Changing a minibinder against a peptidase, one variant at a time

The target is a peptidase from Sandarakinorhabdus, shown here as a sequence that may be only one domain of it.

Target sequence: MKLQISSSLHQNLLDWAAASPATEICGLLVGRGNCVERLVPARNVAPDPARSFEIDPASLLGVHREVRANGQQVIGHWHSHPNGRAEPSARDAARALDNGQIWLILAGGGATAWQARSSGAGPARFEAVTLELC

Starting binder, 82 residues: MTIEKAREFVRKLREEMADFPEYIEIAKKKMEKVLQATDDDEAERAMEEVIEEYAKNGVLPNLPQGAMDVLVEFMEAVEESR

In silico complex, binder last:
């Protein structure tokens, strides 16, 4: 599977992550199929934003409502790892479902894409998704 | 929002998450508050607490699409009743 994102949207994510080196930033990936058409930044409302993220619930549900009206989809979400680790954390794995959504992680000046897969007997495990710049 | 409508949202939410019983468990107590509510305001507040429970456990963005649709419908119903 491939996730398609324009070079300009990709660079915006990297710039935003670099601008917030001490806290996790987050938001939504909106588009059609596997093609990101729009980034929706959201406020991180986690109690400890240096080490965790929680997308503002009103914004999250509002975007889902909006895309229902305009024929787009929430493809997944993005967040940054200030600690520089490109892989999903144990916390990410504990919260993930095998529901087809993309997890896009910003770390170390780069971006990596992931999907959670059911392991049948334990927490989901993440498979790498090819990120294609276009 | 009426008690009857709020209970319908809980039933739909459980249906959409039938394959993910761990997620039902996260908000189980709040869902029971909806089912046991004795007036409309209590039922509406308990349903808002279901959303809050998913959010504080960090799983709200990861809910299955069908469950997200139920939550969007709930928000729309609340807005229309005001």
């Amino acid at each position: 599977m491939k996730l398609q994102i324009s070079s300009s949207l990709h660079q915006n994510l990297l710039d935003w992550a670099a601008a917030s080196p001490a806290t996790e930033i987050c938001g939504l990936l909106v588009g059609r199929g596997n093609c990101v058409e729009r980034l929706v930044p959201a406020r991180n409302v986690a109690p400890d934003p240096a080490r965790s993220f929680e997308i503002d619930p009103a914004s999250l549900l509002g975007v889902h409502r909006e895309v229902r009206a305009n024929g787009q989809q929430v493809i997944g979400h993005w967040h940054s790892h200030p600690n520089g680790r490109a892989e999903p954390s144990a916390r990410d794995a504990a919260r993930a479902l095998d529901n087809g959504q993309i997890w896009l992680i910003l770390a170390g000046g780069g971006a990596t894409a992931w999907q959670a897969r059911s392991s049948g007997a334990g927490p989901a495990r993440f498979e790498a998704v090819t990120l294609e710049l276009c | 929002m009426t008690i009857e409508k709020a209970r319908e949202f809980v039933r739909k939410l459980r249906e959409e998450m039938a394959d993910f019983p761990e997620y039902i468990e996260i908000a189980k107590k709040k869902m029971e508050k909806v089912l046991q509510a004795t007036d409309d305001d209590e039922a509406e507040r308990a349903m808002e607490e279901v959303i809050e429970e998913y959010a504080k456990n960090g799983v709200l963005p990861n809910l299955p699409q069908g469950a997200m649709d139920v939550l969007v419908e709930f928000m729309e119903a609340v807005e229309e009743s005001r």

Every structure and every verdict on binding here is computed, nothing has been measured, and whether any of these designs really binds is unknown.

1. The first variant carries four mutations in the binder: phenylalanine 20 to leucine, tyrosine 23 to aspartate, glycine 58 to alanine and methionine 68 to arginine. It is predicted to weaken binding greatly. In the starting design, the binder's Phe20 and Tyr23 pack on the target's Leu97, Tyr23 also hydrogen-bonds to the backbone of Arg95, and Met68, on the last helix, rests on Leu60 and His64. The variant has no reliable modelled placement, so its new contacts can't be read. Putting charge at two packed positions may be part of the trouble, but the four changes can't be separated.

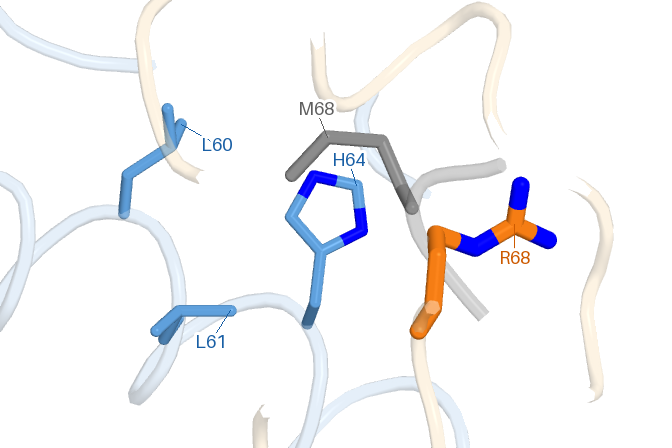
Methionine 68 to arginine, with the old side chain in gray, the new one in orange and the target's Leu60, Leu61 and His64 in blue. These views use one predicted model apiece and draw its polar contacts as dashes; some don't hold up in repeat predictions, and the text doesn't count them.

2. Next, the incumbent takes phenylalanine 20 to valine, alanine 55 to tyrosine, asparagine 62 to isoleucine and aspartate 69 to tryptophan. Predicted affinity is plainly lower. Val20 still packs on the target's Leu97, and Tyr55 gains packing on Val45 and Pro57. But Asn62, in the loop before the last helix, loses its side-chain hydrogen bond to the backbone of Arg95, and Asp69 gives up a salt bridge with Arg68. A likely reason is that the added greasy surface doesn't repay the lost polar contacts.

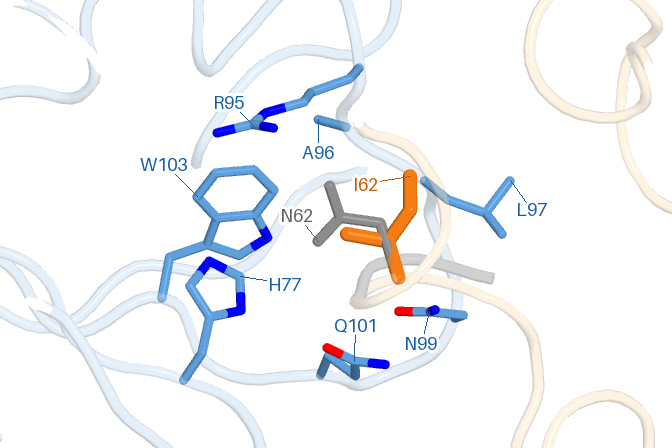
Asparagine 62 to isoleucine, near the target's His77, Arg95, Ala96, Leu97, Asn99, Gln101 and Trp103.

3. This variant combines leucine 60 to lysine, methionine 68 to threonine, glutamate 76 to tryptophan and glutamate 79 to aspartate. It is predicted to weaken binding greatly. In the incumbent, Leu60 packs on the target's Pro57 and Leu60, while Glu76 and Glu79, both on the last helix, form salt bridges with Arg65. The model again finds no dependable placement. Losing the charge at 76 and the greasy side chain at 60 could both hurt, though neither can be blamed alone.

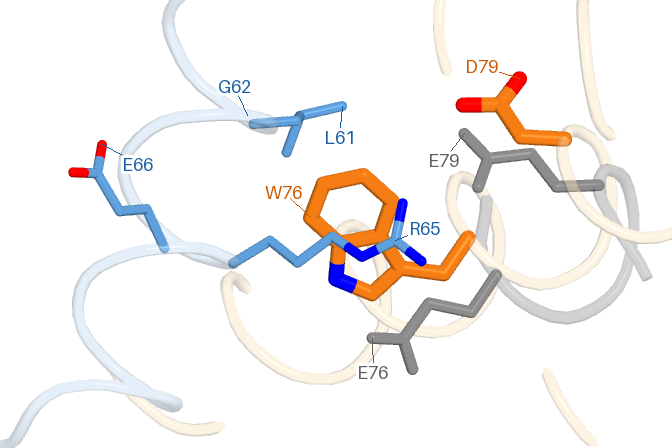
Glutamate 76 to tryptophan and glutamate 79 to aspartate, laid onto the earlier design's pose, with the target's Leu61, Gly62, Arg65 and Glu66.

4. Now a single mutation: methionine 68 to lysine. Predicted affinity is much lower. Met68 sits on the target's Leu60 and His64; Lys68 keeps the packing on His64 but loses Leu60. With only one change, the verdict belongs to this position. The simplest inference is that a charged side chain is poorly suited to a spot beside a leucine.

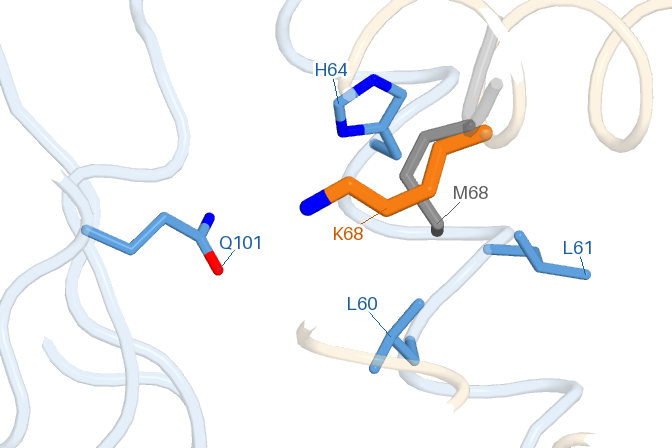
Methionine 68 to lysine, with the target's Leu60, Leu61, His64 and Gln101.

5. Two mutations come together here, leucine 60 to phenylalanine and glutamate 76 to tryptophan. The pair is predicted to weaken binding greatly. The incumbent's Leu60 fits against the target's Pro57 and Leu60, and Glu76 pairs with Arg65. There is no trustworthy pose to show what replaces them. Tryptophan can't form the salt bridge that glutamate makes, which may matter, but the larger ring at 60 is an equally open suspect.

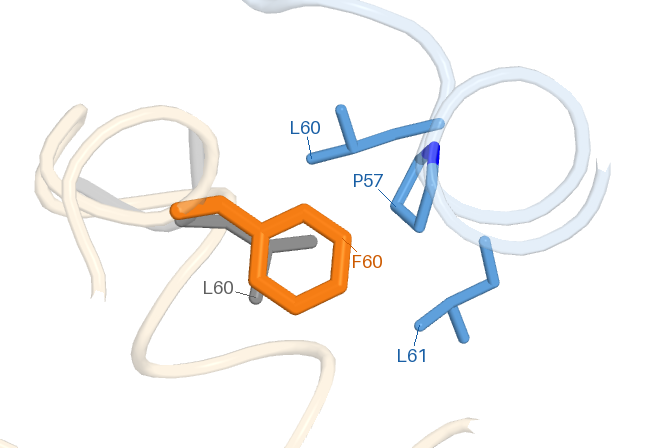
Leucine 60 to phenylalanine, with the target's Pro57, Leu60 and Leu61.

6. Isoleucine 51 to tryptophan is made alone, on the binder's third helix, and binding is predicted to be far weaker. Ile51 packs on the target's Leu61. Trp51 keeps that contact and adds Pro57, so the contact list looks richer, not poorer. The contacts don't explain the drop; tryptophan's bulk may simply be costly to fit here.

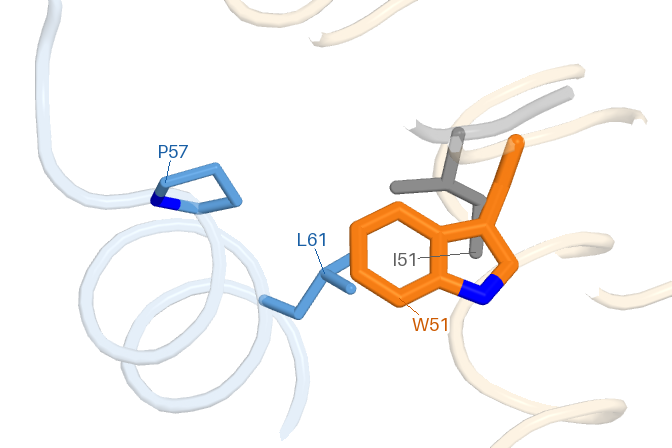
Isoleucine 51 to tryptophan, with the target's Pro57 and Leu61.

7. Four greasy-for-greasy swaps follow: valine 59 to leucine, leucine 63 to isoleucine, valine 72 to leucine and methionine 75 to leucine. Together they are predicted to weaken binding greatly. Leu72 reaches the target's Arg68 as well as His64 and Arg65, but residue 59 loses most of its packing on Arg95, and residue 75 most of its hold on Leu61. Elsewhere, Asn62 loses its side-chain hydrogen bond to the backbone of Arg95. The inference is that shape matters here as well as greasiness, with no single swap identified as the cause.

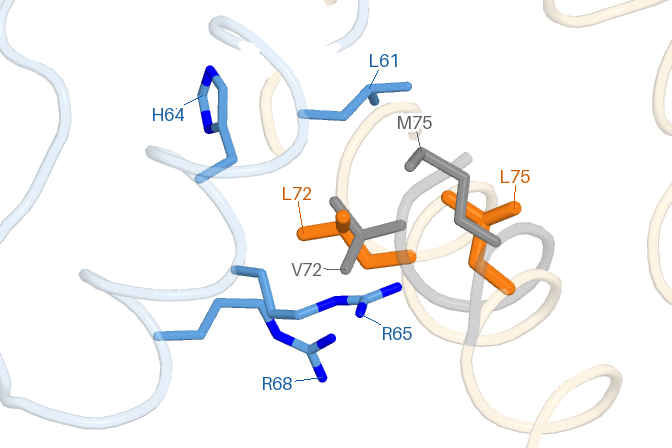
Valine 72 to leucine and methionine 75 to leucine, with the target's Leu61, His64, Arg65 and Arg68.

8. The incumbent is next given phenylalanine 20 to lysine, tyrosine 23 to phenylalanine, valine 59 to methionine and leucine 71 to isoleucine. Predicted affinity falls a long way. Lys20 loses the packing on the target's Leu97 and only grazes Asp98. Phe23 still packs on Leu97 but, without a hydroxyl, can't keep the hydrogen bond to the backbone of Arg95. Met59 adds contact with Leu97, and Ile71 holds on to Leu61. The loss of a greasy ring at 20 is a plausible contributor, not a proven one.

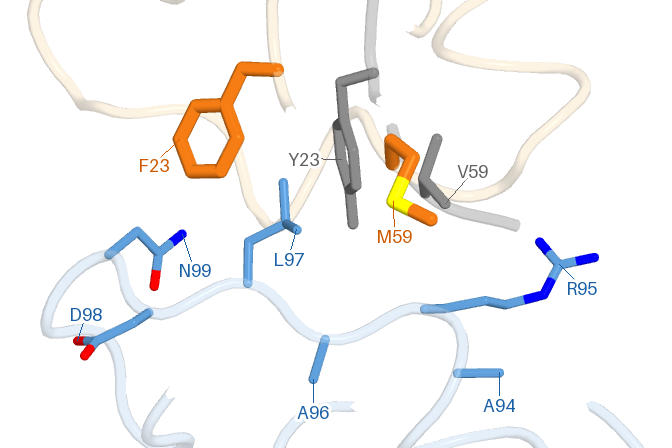
Tyrosine 23 to phenylalanine and valine 59 to methionine, with the target's Ala94, Arg95, Ala96, Leu97, Asp98 and Asn99.

9. Proline 61 to valine, a lone mutation in the loop before the last helix, is predicted to strengthen binding, and this variant becomes the incumbent. Pro61 packs on the target's Ile55 and Leu60. Val61 keeps Leu60, swaps Ile55 for His77, and its backbone hydrogen-bonds to Gln101. That last contact suggests a reason: proline has no backbone N–H to offer, whereas valine does.

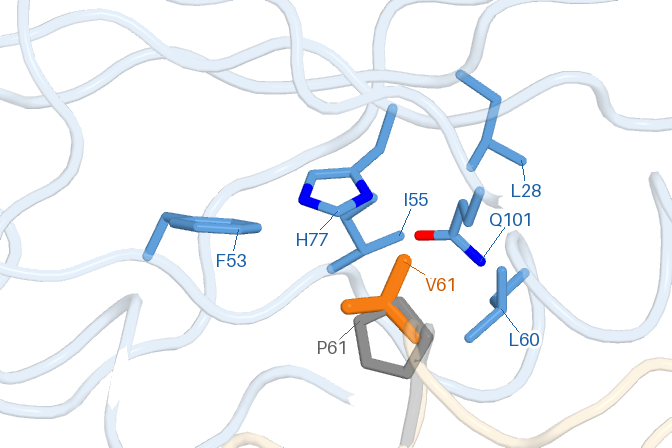
Proline 61 to valine, with the target's Leu28, Phe53, Ile55, Leu60, His77 and Gln101.

10. On top of Val61 come alanine 55 to arginine and methionine 68 to isoleucine. The pair is predicted to strengthen binding and is carried forward as the new incumbent. Ala55, at the end of the third helix, packs on the target's Glu54; Arg55 forms a salt bridge with it and also packs on Pro57. Ile68 keeps His64 and trades Leu60 for Leu61. Opposite charges meeting at 55 and a greasy side chain kept at 68 both make sense, but the gain belongs to the pair.

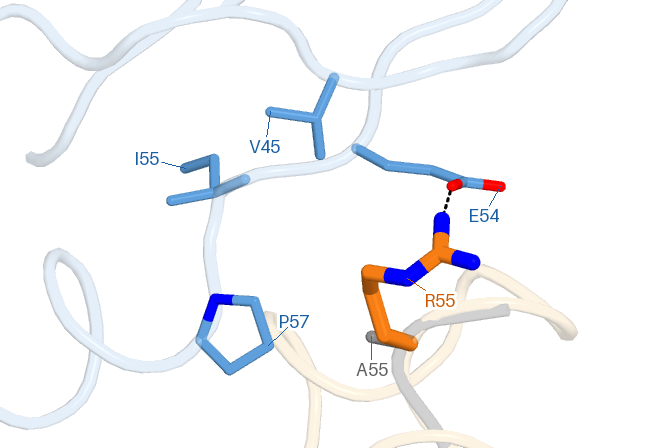
Alanine 55 to arginine, with the target's Val45, Glu54, Ile55 and Pro57.

11. Glycine 58 to aspartate is paired with glutamate 76 to tyrosine, and binding is predicted to be far weaker. Gly58's backbone hydrogen bond to the target's Arg95 disappears. Asp58 gains a salt bridge with Arg91, yet lies close to the like-charged Glu54. Tyr76 still packs on and hydrogen-bonds to Arg65, but the salt bridge is gone. Repulsion between the two acids may contribute, though the mutations aren't tested apart.

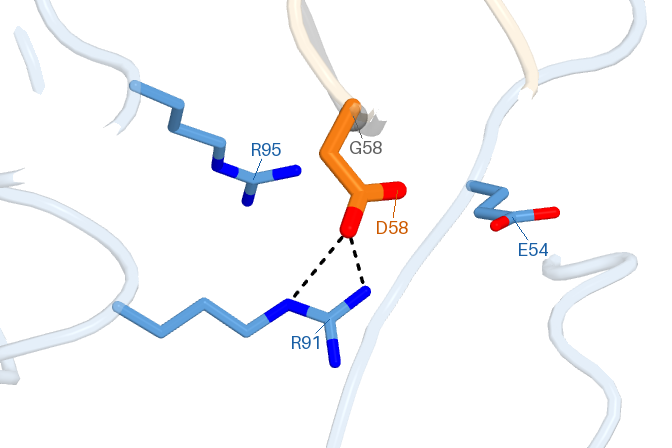
Glycine 58 to aspartate, with the target's Glu54, Arg91 and Arg95.

12. Leucine 63 to valine, made alone in the same loop, gives a much lower predicted affinity. Leu63 only grazes the target's Asn99 and Gln101, and Val63 touches just Gln101. The larger changes are at its neighbors: Gly58 loses its backbone hydrogen bond to Arg95, and Asn62 its packing on Ala96. Perhaps leucine's size helps hold the loop in shape, but the direct contacts don't settle it.

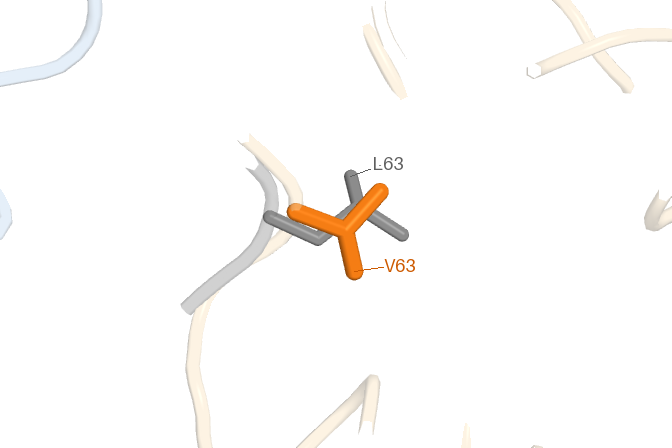
Leucine 63 to valine, where no target residue is close enough to be drawn.

13. This variant takes tyrosine 23 to serine, valine 59 to isoleucine, glutamine 65 to asparagine and leucine 71 to phenylalanine. Predicted affinity is about unchanged, and the incumbent stays. Ser23 loses the hydrogen bond to the backbone of Arg95 and nearly all contact with Leu97. Asn65 exchanges a hydrogen bond with the target's His64 for packing on it and a hydrogen bond to the backbone of Val74. Ile59 and Phe71 keep their partners, Arg95 and Leu61. Gains and losses seem to offset each other.

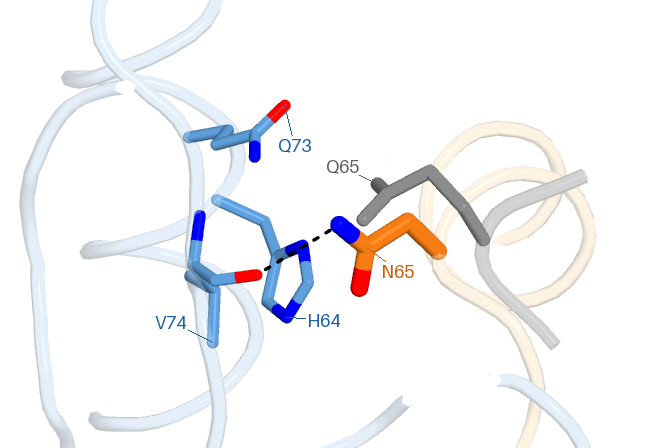
Glutamine 65 to asparagine, with the target's His64, Gln73 and Val74.

14. Arginine 55 to serine and glutamate 79 to aspartate leave predicted binding about the same, so the incumbent stays. Ser55 is too short to keep the salt bridge with the target's Glu54 and only brushes its surroundings, while Asp79 still pairs with Arg65. The salt bridge at 55 may therefore be worth little, unless the other mutation masks its loss.

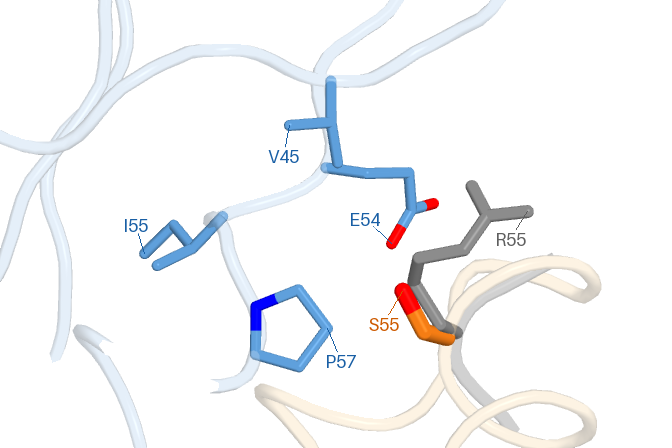
Arginine 55 to serine, with the target's Val45, Glu54, Ile55 and Pro57.

15. Four mutations arrive together: leucine 63 to glutamate, leucine 71 to phenylalanine, methionine 75 to serine and glutamate 79 to asparagine. They are predicted to weaken binding greatly. In the incumbent, Leu71 and Met75 pack on the target's Leu61, and Glu79 pairs with Arg65. No dependable pose emerges. Asparagine carries no charge to pair with Arg65, one possible cause among four.

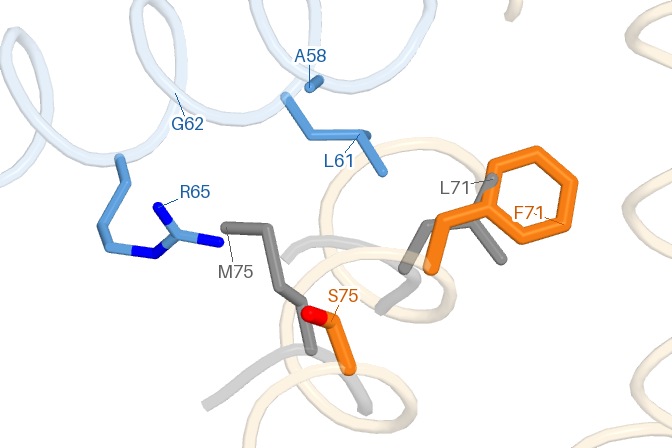
Methionine 75 to serine and leucine 71 to phenylalanine, with the target's Ala58, Leu61, Gly62 and Arg65.

16. Here the incumbent receives tyrosine 23 to alanine, glutamate 73 to aspartate, methionine 75 to arginine and glutamate 76 to methionine. The set is predicted to strengthen binding and becomes the incumbent. Ala23 gives up the hydrogen bond to the backbone of Arg95, but Phe20 now also packs on the target's Asp98 and Asn99. Asp73 gains a salt bridge with Arg68, Arg75 still packs on Leu61, and Met76 packs on Arg65 without the old salt bridge. The new charge pair at 73 is a reasonable partial explanation; the credit remains shared.

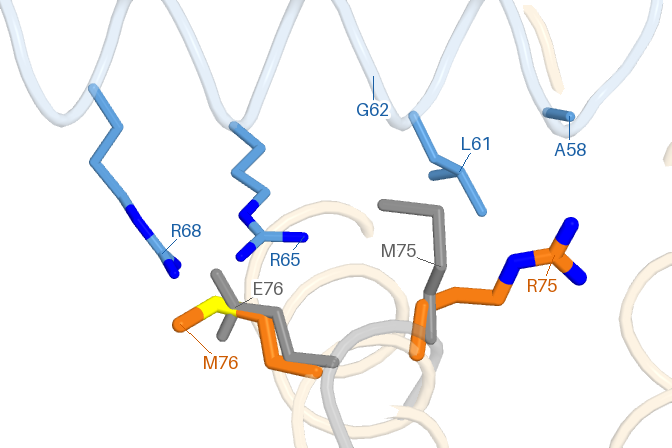
Methionine 75 to arginine and glutamate 76 to methionine, with the target's Ala58, Leu61, Gly62, Arg65 and Arg68.

That variant is the overall best, with a predicted affinity far higher than the starting design's.

Final design: MTIEKAREFVRKLREEMADFPEAIEIAKKKMEKVLQATDDDEAERAMEEVIEEYRKNGVLVNLPQGAIDVLVDFRMAVEESR

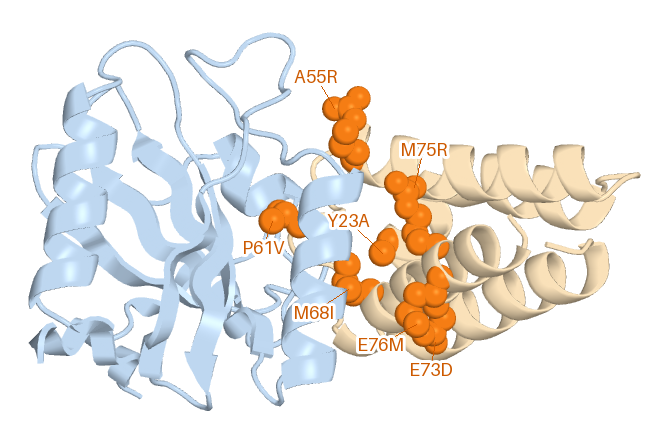
The whole final complex, target in pale blue and binder in pale orange, with the side chains that differ from the start as orange spheres.

What does this target want from a binder? The predictions favor a greasy core against its Pro57, Leu60, Leu61 and His64, supplied by Ile51, Leu60, Ile68, Leu71 and Val72. At 68, lysine alone is costly, while isoleucine appears in a winning pair. At 51, tryptophan alone is too much. Phe20 covers Leu97, and each replacement tried there sits in a losing group.

In the loop, valine beats proline at 61 on its own. Leucine 63 is worth keeping despite its few contacts, since valine alone is costly. Asn62 offers polar contacts to the backbone around Arg95, and Gly58 gives a backbone hydrogen bond; changes at either appear only in losing groups.

Around the target's Arg65 and Arg68, the predictions favor acids at 69, 73 and 79. Aspartate seems tolerable at 79, but asparagine appears only in a losing group. Position 76 is less clear: tryptophan and tyrosine fall in losing sets, methionine in a winning one. Position 23 tolerates serine or alanine in some company, so its tyrosine looks dispensable, while aspartate and phenylalanine occur only in groups that lose.

The things to avoid, then, are charge at 68, extra bulk at 51 and trimming at 63. Those three warnings are the firmest, because each rests on a mutation tested alone.